Shaping a nanobody against a hydrogenase maturation protease

A glutamate sits on a loop in the middle of this site, with nonpolar residues beside it and a strand and a helix nearby. It belongs to a hydrogenase maturation protease from the Terrabacteria group, the target of our nanobody. Every structure and binding effect described here is computed, not measured.

The target: MSARILVAGIGNDLLGDDGFGVTAIRRLAARGVPHDVRLHESGIAGIGLVQELLDGFEALVMLDAADRGAAPGTLHLLEVEVPDTATLSDERRRELMSDMHWTVPSLALILARALDALPPKVFILGCQPTEMGLGIGLSPAVDRAATEAVERVLALIATLSAGSGSGSLARREPVPAPAAASPSGVGR

The starting binder: QVQLVESGGGLVQAGGSLKVSCAASGRSLSFSSMAWFRQAPGKEREFVSGIRYSGRTQYADSVKGRFTISRDNTKNTVSLQMDSLKPEDTAVYYCAATRGFFIDVTGEALYDYWGQGTQVTVSS

Numbering runs sequentially along each chain, with no antibody scheme. That glutamate is the target's E81, and the binder's CDR2 loop initially meets it with R52, Y53, S54 and R56. In CDR3, F101 and I103 form backbone hydrogen bonds with the target's E81 and E79, while F102 rests on its R68, L78 and V80. In CDR1, F31 lies against the target's P83, L88 and helix residues R92, E95 and L96, and S30 hydrogen-bonds to E95. Each mutant is built on and compared with the working design, the best so far.

1. How does binding shift, if at all, with F101→V/F102→R/L110→F? It is predicted to shift sharply downward. No reliable pose emerges, so we can reason only from the old contacts of these CDR3 residues. Valine probably cannot cover the target's P83, L96 and W102 as F101 does, and arginine brings a positive charge toward the target's R68. The starting binder remains the working design.

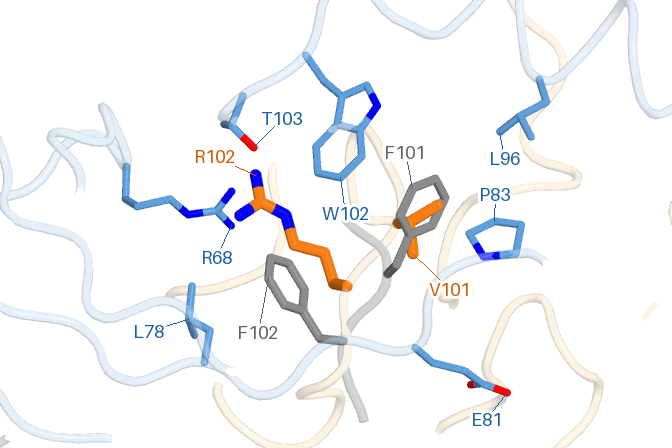
F101→V/F102→R laid onto the earlier pose, with old side chains gray, new ones orange and target residues, including R68, P83 and L96, blue. In every panel, a dashed line is a polar contact in that particular model; a bond that most other predictions lack is treated as absent in the text.

2. Does binding drop with F101→W/F102→Y? No, the prediction climbs steeply. W101 keeps the backbone bond to the target's E81 and the packing on P83, and trades L96 and W102 for V82, S106 and I110. Y102 keeps the old ring's packing and adds a hydrogen bond to the target's R68. A broader ring and an added hydroxyl may both help, but their shares cannot be separated. Both edits enter the working design.

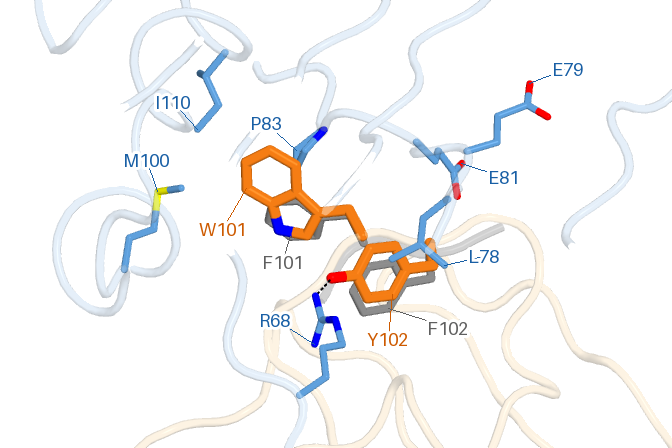
F101→W/F102→Y beside the target's R68, E81, P83 and I110.

3. Would G107→I/L110→I hurt the binder's grip? No, it is expected to improve it. Further along CDR3, I107 brushes the target's L78, where glycine had no steady contact. The binder's I110 still packs on L78 but loses a backbone bond to R68, and its A109 settles against the target's H76. More nonpolar cover over this strand is a plausible reason. Both edits are kept.

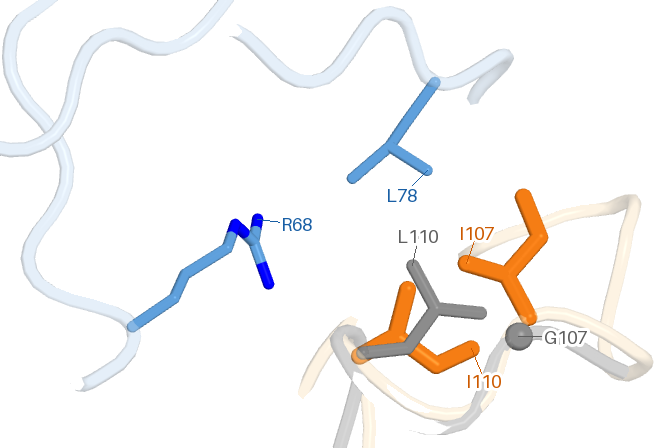
L110→I/G107→I near the target's R68 and L78.

4. What happens to binding when the binder carries S32→E/R52→G/R56→T? It is predicted to deteriorate badly. E32 gains a salt bridge to the target's R92, but the pose shifts and the binder's F31 leaves L88, R92 and E95. G52 forfeits the salt bridge to E81, while position 56 has no steady contact before or after. Removing both CDR2 arginines may leave that glutamate without a positive partner. The edits are dropped.

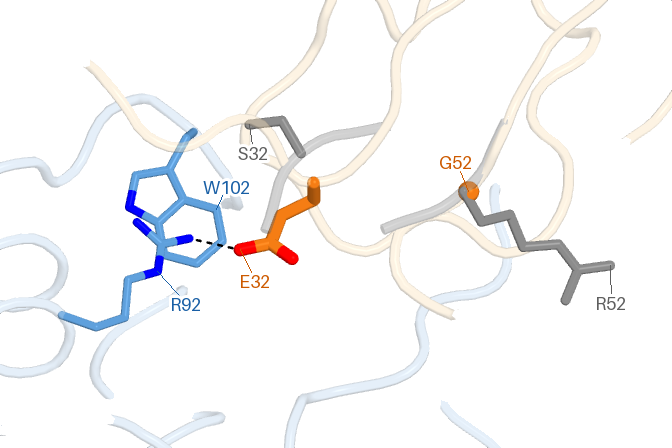
S32→E/R52→G with the target's R92 and W102, the old binder laid onto the new pose.

5. Which direction does binding take with F31→E/Y53→L/R99→A? Far downward, by prediction. E31 exchanges a broad packing surface for a hydrogen bond to the target's S89. L53 loses the tyrosine's hold on E81 and P83, and the binder's S30 and S54 lose their hydrogen bonds as the pose moves. A99 gains a backbone bond to the target's R92, which seems poor payment for two aromatic rings. The working design stands.

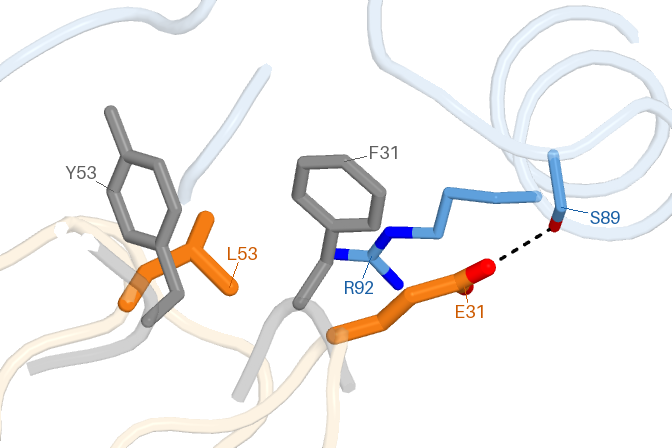
F31→E/Y53→L near the target's S89 and R92, the old binder laid onto the new pose.

6. Does Y53→F/R99→P/W101→L shift binding, and which way? The computed shift is strongly downward. F53 still packs but has no hydroxyl to bond with the backbone of the target's E81. In the altered pose, P99 rests on the target's H101, and L101 keeps its backbone bond but packs only on P83, giving up V80, V82, S106 and I110. Leucine is probably too small to replace tryptophan here. None of these edits is kept.

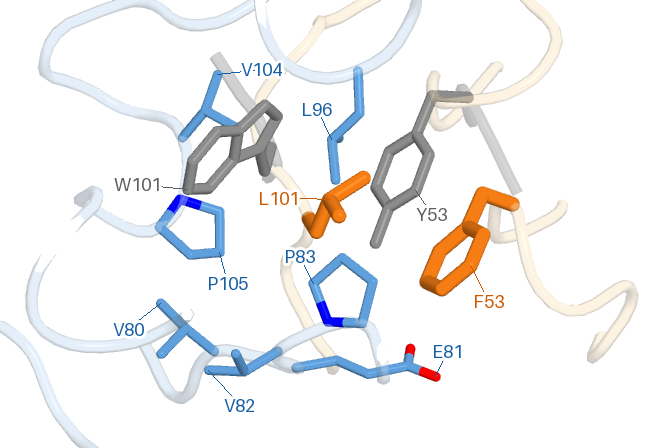
W101→L/Y53→F around the target's V80, E81, V82 and P83.

7. Judging Y53→R/W101→V/I103→R, does binding drop? Yes, it is predicted to drop heavily, and no trustworthy pose is found. Arginines might seem suited to the target's acidic E79 and E81, but these replace residues that pack there, while valine removes most of the bulk at 101. Lost packing is a reasonable guess, without new contacts to check it against. The mutant is set aside.

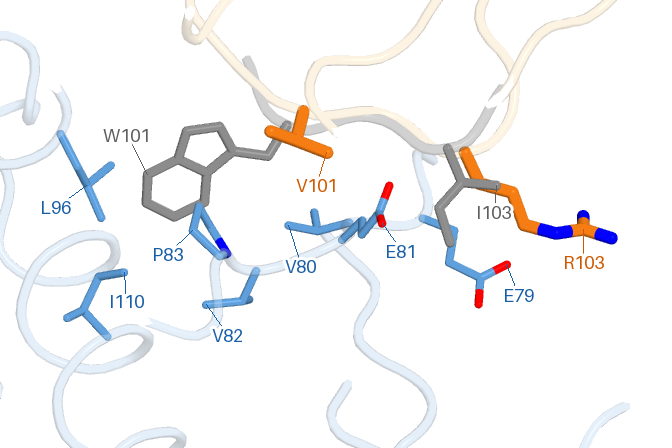
W101→V/I103→R laid onto the earlier pose, by the target's E79, E81, P83 and I110.

8. Would S54→T/W101→Y/I103→L weaken the grip? Yes, the modelled grip is much weaker. Both CDR3 backbone bonds survive a change of pose, yet Y101 packs only on the target's P83, and L103 loses V80. In CDR2, T54 merely grazes E81, to which serine was hydrogen-bonded. This suggests that backbone pairing and an aromatic ring at 101 are not sufficient without a close side-chain fit. The working design is unchanged.

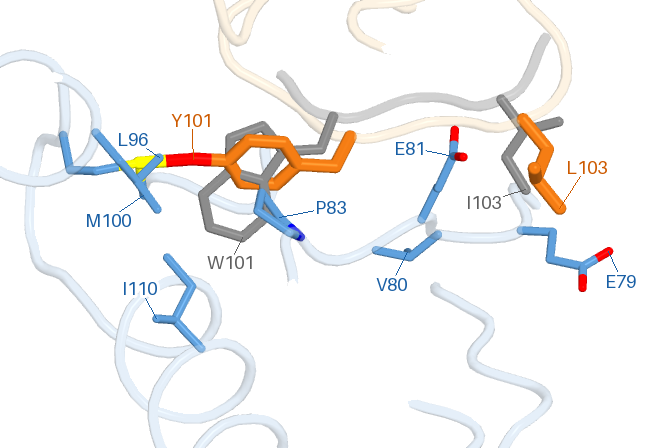
W101→Y/I103→L against the target's E79, V80, E81 and P83.

9. What becomes of binding with R52→H/Q58→Y/I103→K? It is predicted to improve. K103 keeps the backbone bond to the target's E79 and adds a salt bridge to it, though it no longer packs on V80 or E81. H52 packs on E81, and as the pose adjusts, the binder's R56 takes over the salt bridge from position 52, while Y53 stops packing on E81 and S54 loses its bond. The binder's I107 now packs on L78, and Y58 makes no steady contact. Giving each glutamate a positive partner may explain the gain. All three edits go forward.

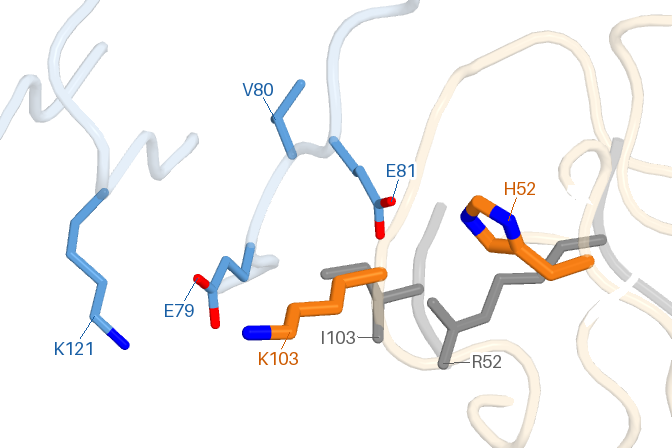
I103→K/R52→H beside the target's E79, V80 and E81.

10. In which direction does S30→R/G100→F move binding? In neither, as the prediction stays about level. R30 turns a hydrogen bond with the target's E95 into a salt bridge, but also approaches the like-charged R92. F100 reaches the target's V80, S106 and I124, while the binder's Y102 slips off V80 in the shifted pose. Gains and costs seem to cancel, and the edits are left out.

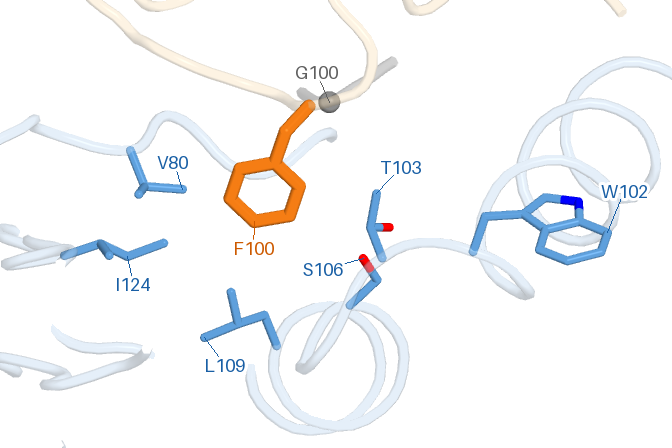
G100→F among the target's V80, S106 and I124.

11. How does binding shift with S32→K/Y102→F? It is expected to fall a long way. K32 packs on the target's L96, but the pose changes and neighboring F31 loses L88, R92 and L96. F102 gives up the hydrogen bond to the target's R68 and the packing on V80, although the binder's D112 gains a salt bridge to R68. Displacing F31 and removing the hydroxyl could each be costly. Neither edit stays.

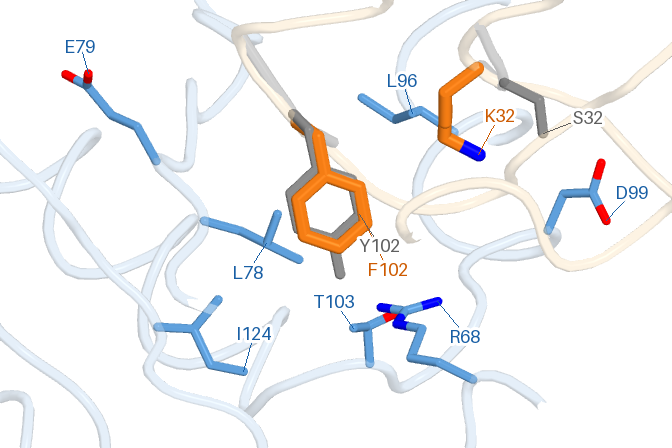
Y102→F/S32→K near the target's R68, L78 and L96, the old binder laid onto the new pose.

12. Does binding drop with R99→P/W101→L/K103→I? Yes, steeply in the prediction. With the pose shifted, P99 meets the target's H101, and L101 picks up its W102 but falls short of S106 and I110. I103 recovers packing on V80 and E81 at the price of the E79 salt bridge. Since isoleucine served at 103 in earlier working designs, suspicion falls more on the other two edits, which also appeared together in mutant 6. The working design stays.

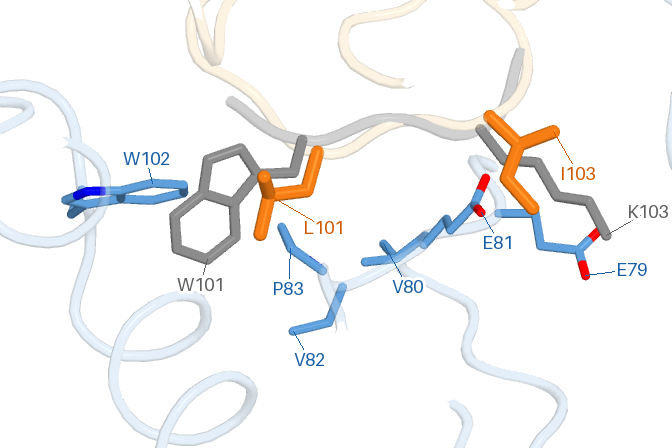
W101→L/K103→I by the target's E79, V82, P83 and W102, the old binder laid onto the new pose.

13. Would S32→R/Y102→K hurt the grip? Yes, the predicted loss is severe, with no dependable pose. Lysine removes the ring that covers the target's L78 and V80 and would put a positive charge near R68, echoing mutant 1. Arginine at 32 might also crowd the binder's F31. Both explanations are conjecture, and both edits are discarded.

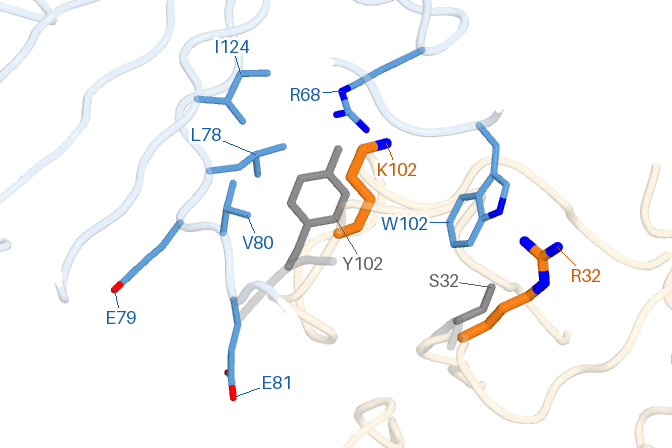
Y102→K/S32→R laid onto the earlier pose, near the target's R68, L78 and V80.

14. What happens to binding with F31→W/R99→I? It stays roughly level in the model. W31 covers the same target residues as phenylalanine and adds a hydrogen bond to the backbone of R92. I99 packs on the target's H101 and bonds to it through the backbone, while the binder's Y102 loses V80 as the pose moves. Position 31 apparently accepts either large ring, but the working design is retained.

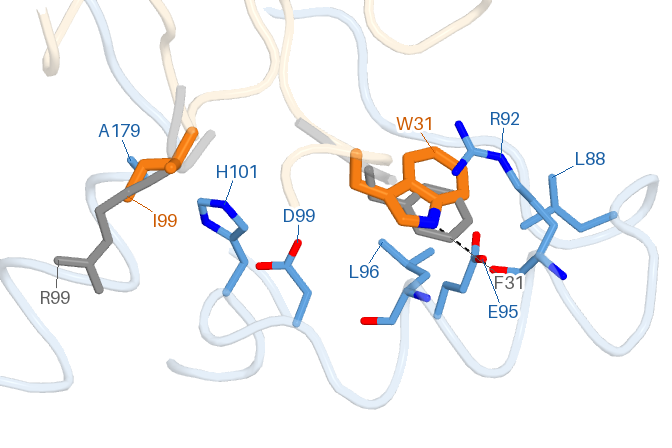
F31→W/R99→I with the target's L88, R92, E95, L96 and H101.

15. Which way does binding go with S28→D/Y102→H? Sharply downward, according to the prediction. In a shifted pose, D28 in CDR1 forms a salt bridge with the target's R92 but sits near the like-charged E95. H102 keeps only L78, losing V80 and the R68 hydrogen bond. The smaller ring probably fills this spot poorly, though the aspartate may share the blame. The mutant is not adopted.

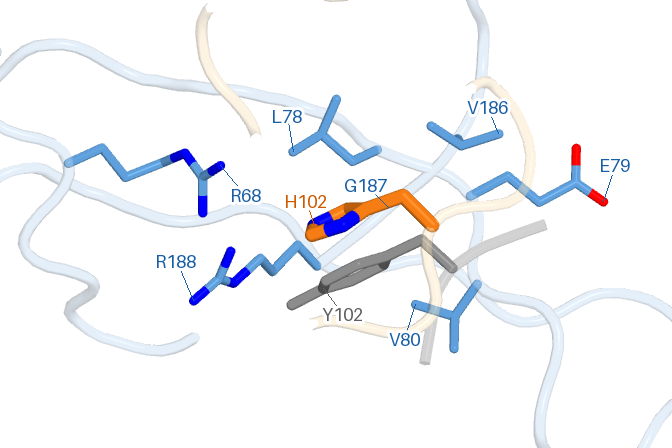
Y102→H beside the target's R68, L78 and V80.

16. How, if at all, does R27→I/H52→Y/K103→R shift binding? The predicted shift is far downward. I27 loses only a faint touch on the target's W102, Y52 adds a hydrogen bond to E81, and R103 forms salt bridges with both E79 and E81. The pose moves, but these contacts look favorable and do not explain the result. The working design holds.

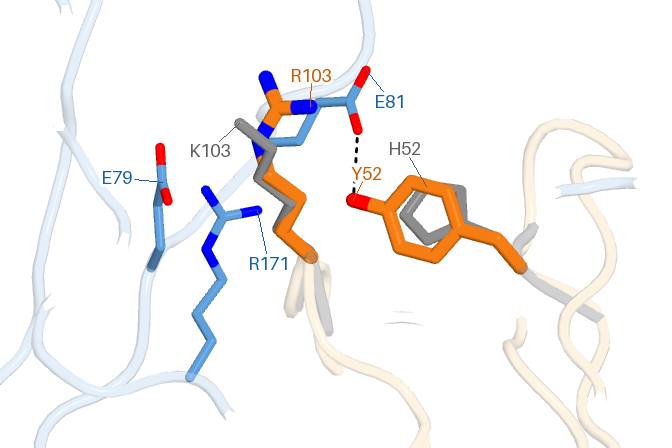
K103→R/H52→Y near the target's E79 and E81, the old binder laid onto the new pose.

The best design overall is mutant 9, carrying R52→H/Q58→Y/F101→W/F102→Y/I103→K/G107→I/L110→I. It is predicted to bind far better than the starting binder, with a confidently modelled interface.

Its sequence: QVQLVESGGGLVQAGGSLKVSCAASGRSLSFSSMAWFRQAPGKEREFVSGIHYSGRTYYADSVKGRFTISRDNTKNTVSLQMDSLKPEDTAVYYCAATRGWYKDVTIEAIYDYWGQGTQVTVSS

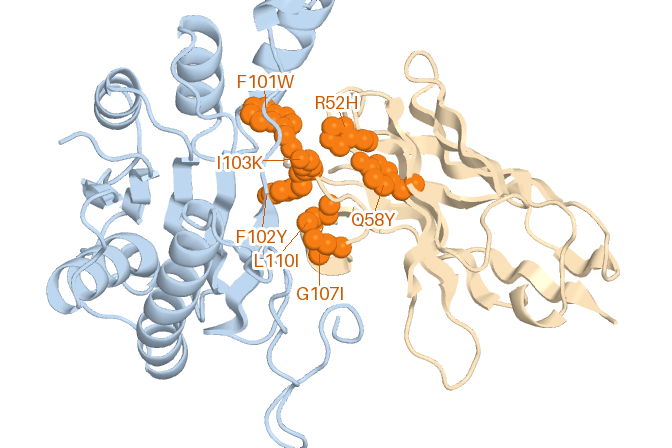
The final complex, with the target pale blue, the binder pale orange and side chains that differ from the start as orange spheres.

What does this target want? The predictions favor a CDR3 whose backbone pairs with the target's E79 and E81. On the binder, they favor tryptophan at 101 to reach from the target's P83 to S106 and I110, tyrosine at 102 to cover L78 and V80 and bond to R68, and lysine at 103 facing E79. Isoleucines at 107 and 110 cover the target's L78. In CDR2, H52, Y53 and R56 surround the target's E81, and in CDR1 a large aromatic at 31 lies along the helix bearing R92, E95 and L96.

The predictions disfavor mutants that shrink 101, replace the tyrosine at 53 or 102, put arginine at 103, or add a charged side chain at 31 or 32. Because edits always come in groups, these are patterns rather than verdicts on single residues. Across the site, the predictions favor preserving aromatic packing, and a new salt bridge is no guarantee of a gain.